Design review of a minibinder against chloramphenicol acetyltransferase

The target was bacterial chloramphenicol acetyltransferase, possibly a single domain of it: MHLGESFYTEEELKQFGFKYLGKDVKIKRNVGIFFTENVSIGDHVRIDDFTIIVAGQPGMTIGSYVHIASHCYLAASHGIVMEDFSGISPGVKIFSGSDDYSGERLTNPTLPKKYIGGKGGTVLLKRHVIIGAGTTILPGCVLGEGTSVGAMSLVTKSLDPWGVYFGIPVRRLKDRKKKLLDLEREFLENMN

The starting design was a 63-residue minibinder: MEFLLPSIAEYPDGTIIITLKAFKDFKDKNGKKKRLRIRIRITIIKKGKKYTVKVKIKIEIES

Every verdict on binding came from a prediction of interface quality, and the structures too were computed, not measured.

Round 1 made the replacement E62Y on the binder's fourth strand, where the glutamate sat near another negative charge, the target's E10. The variant scored above the starting design and became the parent sequence. Y62 rested against target K23, while binder R37 lost a hydrogen bond to the backbone of target L21. Trading charge repulsion for a packing contact probably accounted for the gain.

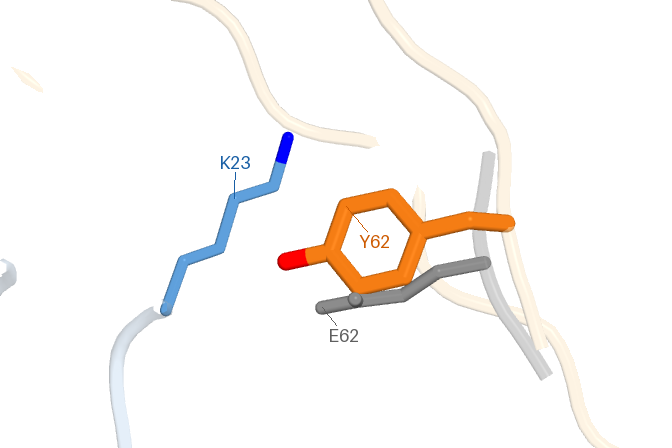
E62Y beside target K23, with the old side chain in gray, the new one in orange and the target in blue. These views use one predicted model apiece and draw its polar contacts as dashes; the text follows the consensus of the predictions, so the two can differ.

Round 2 tried S7T/D13L. On the binder's first strand, S7 hydrogen-bonded to target D84 and R127, and loop residue D13 formed a salt bridge with target R185. The pair scored below the parent sequence and was dropped. T7 only grazed D84, and L13 found no lasting partner. Lost polar contacts were the likely cause, but the two replacements' effects could not be separated.

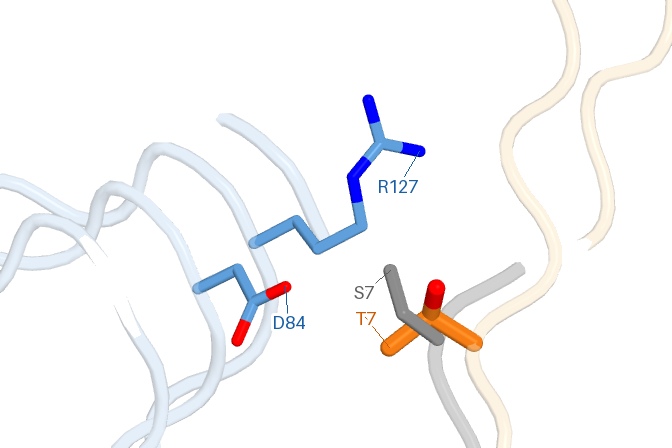
S7T with target D84 and R127.

Round 3 tested K58H on the fourth strand, where the lysine just reached target N192. The result was level with the parent sequence, which stayed. Histidine met N192 just as faintly, consistent with the lack of effect.

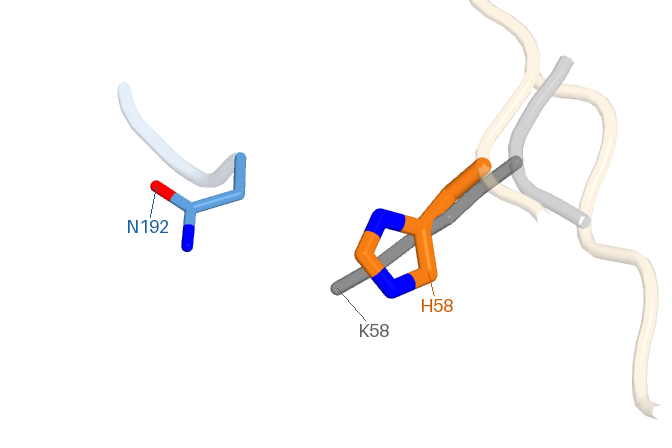
K58H near target N192.

In round 4, F23Q replaced a second-strand phenylalanine that lay against target Y20. This design was expected to be a stronger binder and was carried forward. Q23 kept the Y20 contact and added a hydrogen bond to the backbone of target L21. Binder L4, K21 and R37 gained packing against target G42, D43 and G22, respectively, although R37 lost its hydrogen bond to Y20. Glutamine probably suited this spot because it could lie along the ring while its amide engaged exposed backbone.

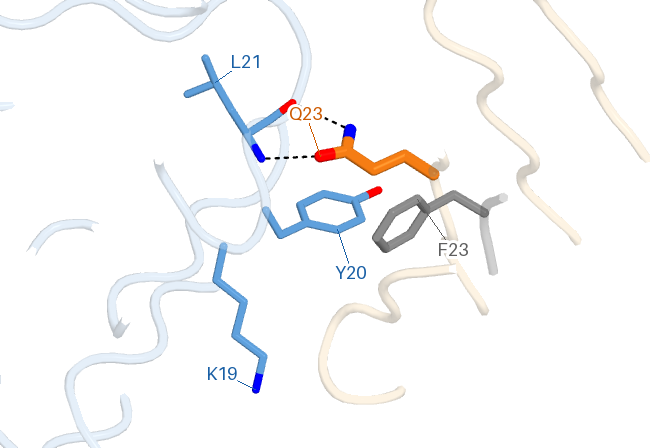
F23Q with target K19, Y20 and L21.

Round 5 made I8V on the first strand, shortening a side chain that only brushed target R127. It scored about the same as the parent sequence and was set aside. Valine brushed R127 too, so the extra methyl group apparently mattered little.

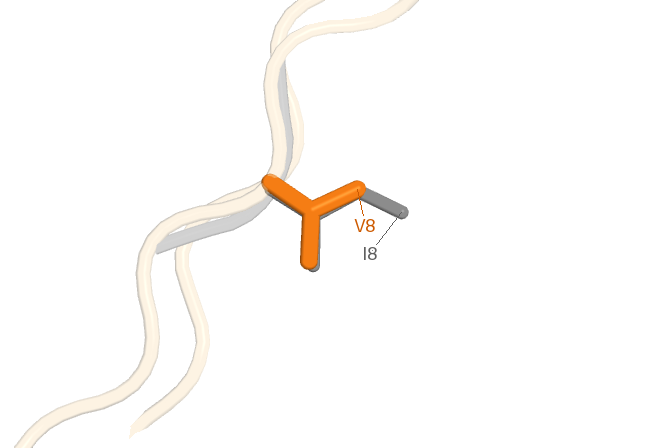
I8V, with no target residue near enough to be drawn.

Round 6 introduced L4A in the loop near the binder's N terminus, where leucine contacted target Y20 and G42. Scoring above the parent sequence, it was adopted. A4 still touched Y20. Binder E2 now packed against Y20, binder L5 against target E83, and binder Q23 gained a hydrogen bond to Y20, while binder R37, R41 and S63 lost contacts with target G22, M191 and K14, respectively. Removing leucine may have let the loop settle differently, though no single new contact clearly explained the gain.

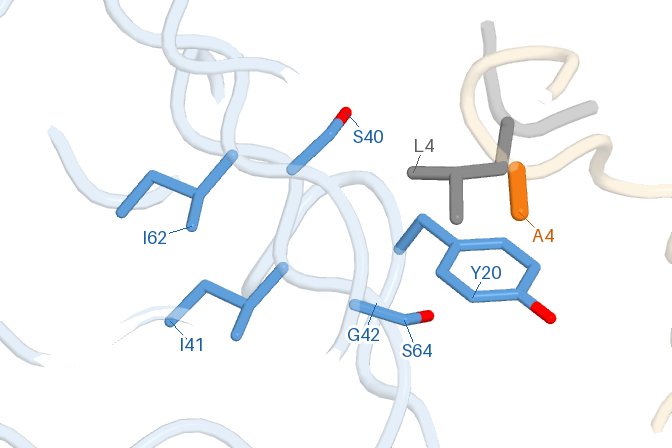
L4A among target Y20, S40, I41, G42, I62 and S64.

Round 7 tried E2Q in the same loop, neutralizing a glutamate that leaned on target Y20. Predicted binding was essentially unchanged, and E2 stayed. Q2 kept the Y20 contact and hydrogen-bonded to the backbone of target K19. In a mobile chain end, such a bond may be worth little more than one to water.

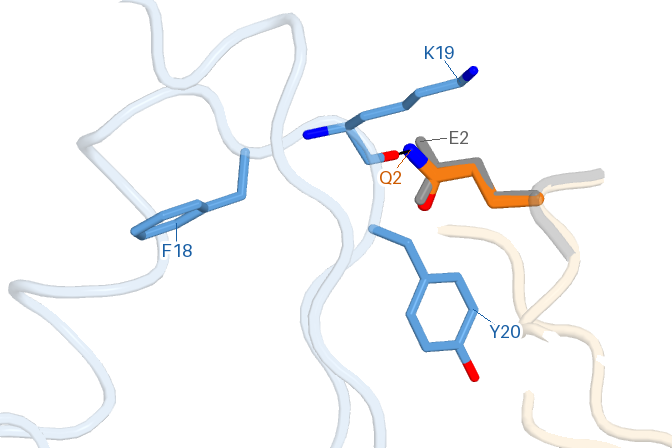
E2Q with target F18, K19 and Y20.

Round 8 reversed a charge on the binder's first strand with E10R, where the glutamate lay at the fringe of target E145 and L181. The variant scored on a par with the parent sequence and was not kept. R10 remained just as peripheral, which probably made its charge unimportant. Binder L5 picked up a contact with target G63 to no evident benefit.

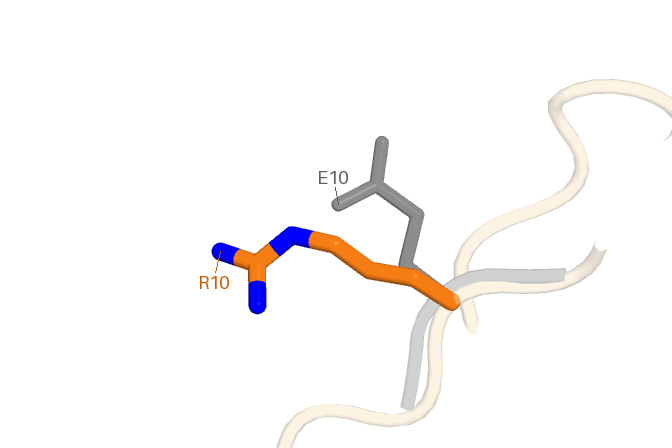
E10R on the binder, with no target residue within drawing range.

Round 9 applied E10R/K58F. Binder E10 had only slight contact with target E145 and L181, while K58 by now lay against target N192 and hydrogen-bonded to its backbone. The combination was expected to be a stronger binder and became the parent sequence. R10 stayed peripheral, F58 packed against N192 without the hydrogen bond, and binder L5 again reached target G63. Since E10R alone had been neutral, K58F was the likely source of the gain, by itself or together with R10.

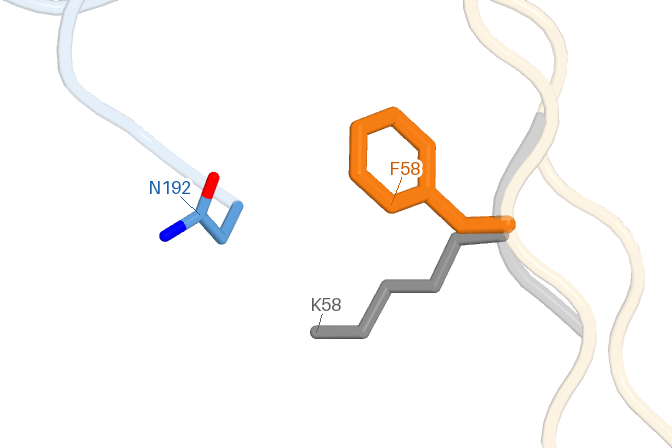
K58F beside target N192.

Round 10 tested F58L, exchanging the ring that rested on target N192 for an aliphatic side chain. The two designs scored alike, and F58 was retained. L58 had no consistent target contact, so packing on N192 did not explain the preceding gain. A preference for a hydrophobic residue on this strand would fit phenylalanine and leucine, as well as the earlier lack of benefit from histidine.

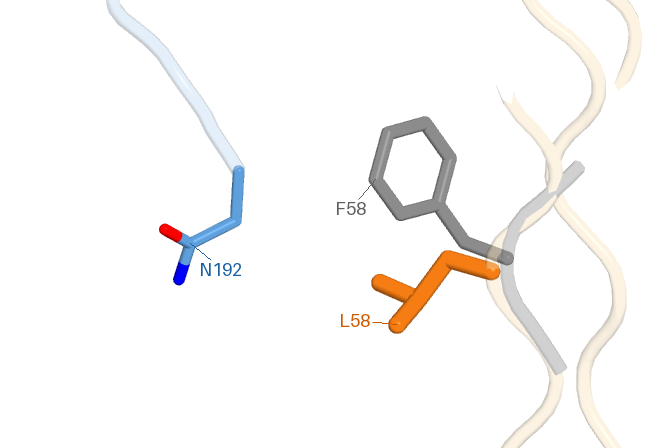
F58L near target N192.

In round 11, K21R altered a second-strand lysine that formed a salt bridge with target D43 and a hydrogen bond with target S64. The design was expected to be neither a stronger nor a weaker binder, so lysine stayed. Arginine preserved both interactions, packed against D43 and added a salt bridge to target D84. Either positive side chain seemed sufficient for this acidic patch.

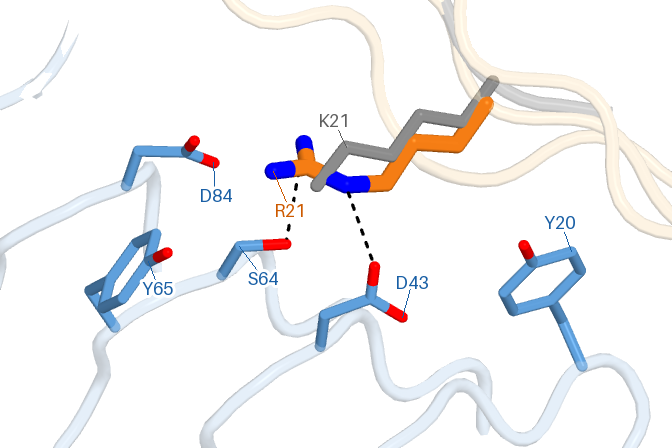
K21R with target Y20, D43, S64, Y65 and D84.

Round 12 made R41I on the binder's third strand, where arginine hydrogen-bonded to the backbone of target M191. It scored even with the parent sequence and was left behind. Binder I41 packed against target N192, binder R39 switched its hydrogen bond from that residue's backbone to its side chain, and binder K56 bonded to the backbone. Binder Y62 regained its contact with target K23, but binder I17 and F58 lost theirs with target L188 and N192. The gains and losses may have cancelled.

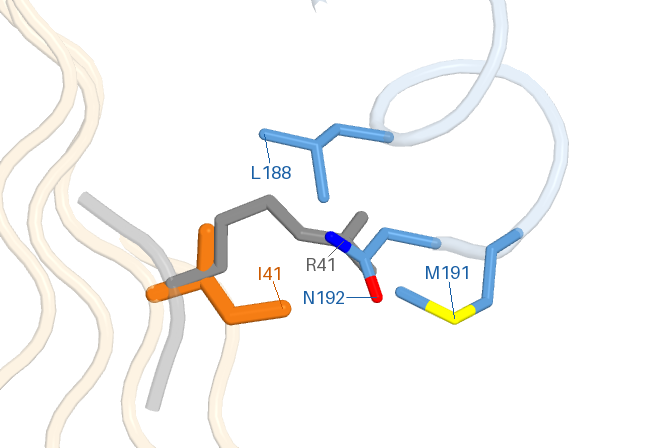
R41I with target L188, M191 and N192.

Round 13 used E2D to shorten the loop glutamate lying against target Y20. No real difference in binding was predicted, and the parent sequence stood. Aspartate also reached Y20, suggesting that side-chain length was not critical here.

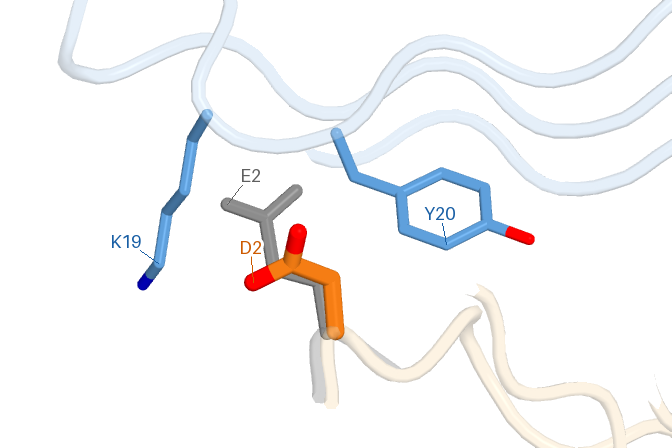
E2D beside target K19 and Y20.

Round 14 tried A4I, enlarging the loop alanine that touched target Y20. The variant scored much like the parent sequence, which was retained. I4 contacted target Y20, S40 and I41, while binder L5 came away from target T61, G63 and E83. One set of contacts seemed to substitute for the other, and the tolerance of isoleucine argued against size alone as the reason alanine had outscored leucine.

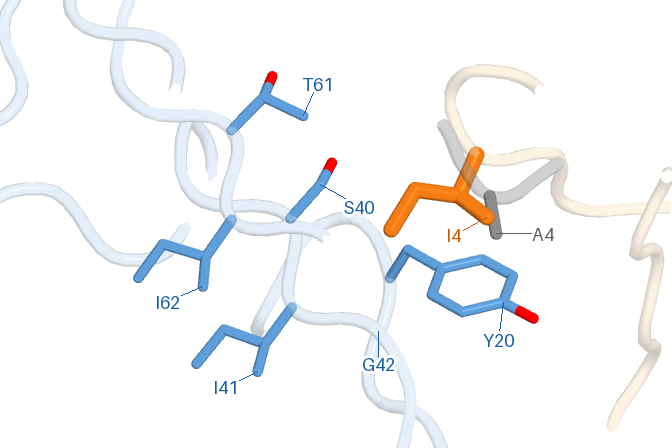
A4I among target Y20, S40, I41, G42, T61 and I62.

Round 15 introduced S7H at the first-strand serine that hydrogen-bonded to target D84 and R127. A weaker binder was expected from this replacement, and it was rejected. H7 packed against target D84 and F85 and hydrogen-bonded to target R127 and E184, but no longer to D84. Both designs lacking serine here lost that bond and scored lower, which suggested that a small, well-placed hydroxyl mattered more than added contacts.

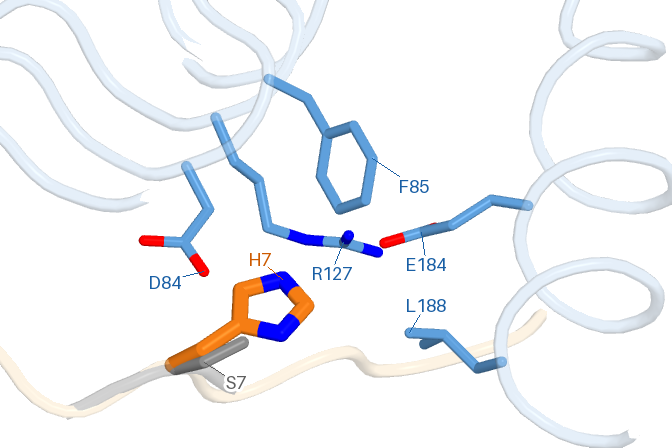
S7H with target D84, F85, R127, E184 and L188.

In round 16, E2A trimmed the loop glutamate resting on target Y20 to a methyl group. The outcome was a near tie, and E2 remained. A2 only skimmed target K19 and Y20, so the glutamate's packing was apparently dispensable.

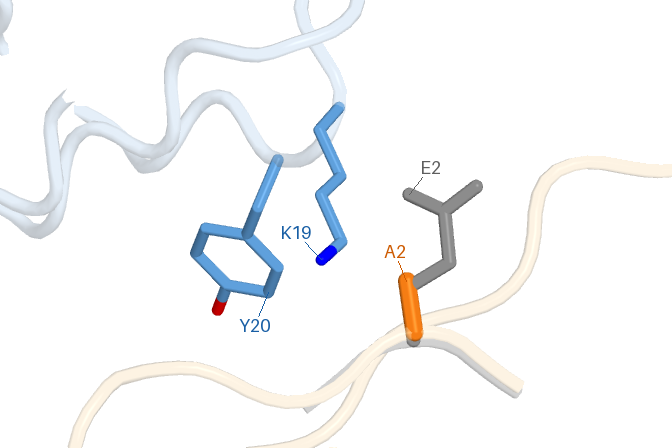
E2A near target K19 and Y20.

Round 17 made Q23F on the second strand, where glutamine lay against target Y20 and hydrogen-bonded to both Y20 and the backbone of target L21. It scored below the parent sequence and was discarded. F23 kept the packing but neither hydrogen bond. Binder E2 also left Y20, binder R39 lost its bond to the backbone of target N192, and binder R35 was no longer near the like charge of target K14. Together with round 4, this pointed to the amide's hydrogen bonding as glutamine's advantage.

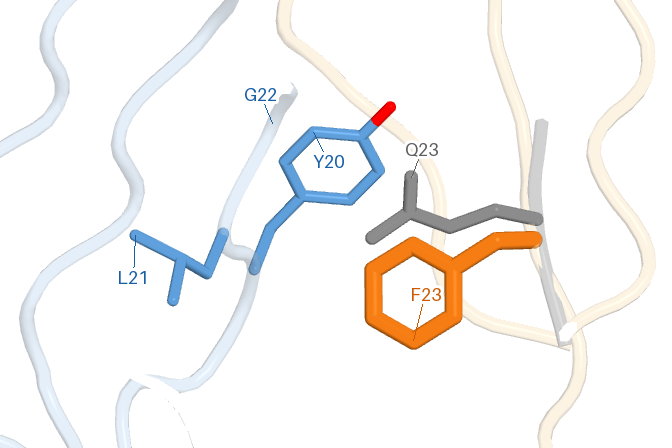
Q23F with target Y20, L21 and G22.

The best design came from round 9, carried L4A/E10R/F23Q/K58F/E62Y, and scored far above the start, with a confidently predicted interface: MEFALPSIARYPDGTIIITLKAQKDFKDKNGKKKRLRIRIRITIIKKGKKYTVKVKIFIEIYS

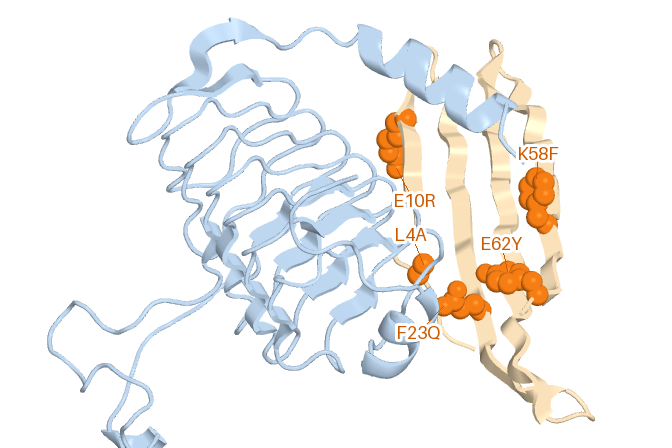
The whole final complex, with the target in pale blue, the binder in pale orange and side chains that differ from the start as orange spheres.

The predictions most clearly favored well-placed polar side chains on the binder: glutamine at 23 for target Y20 and L21, and serine at 7 for target D84 and R127. Lysine or arginine at 21 served target D43 and S64. Alanine was preferred to leucine at 4, with isoleucine comparable to alanine. Phenylalanine or leucine suited 58, and tyrosine outscored glutamate at 62, although its contact with target K23 did not persist. Binder Y11, P12 and I17 covered the target helix from L181 to L188, and binder D13 paired with target R185, but none of these was tested alone.

The predictions argued against phenylalanine at binder position 23, histidine at 7, the S7T/D13L pair, and an acidic residue at 62 near the target's E10. Binder positions 2, 8, 10 and 41 tolerated the replacements tried, and extra contacts alone did not reliably improve predicted binding.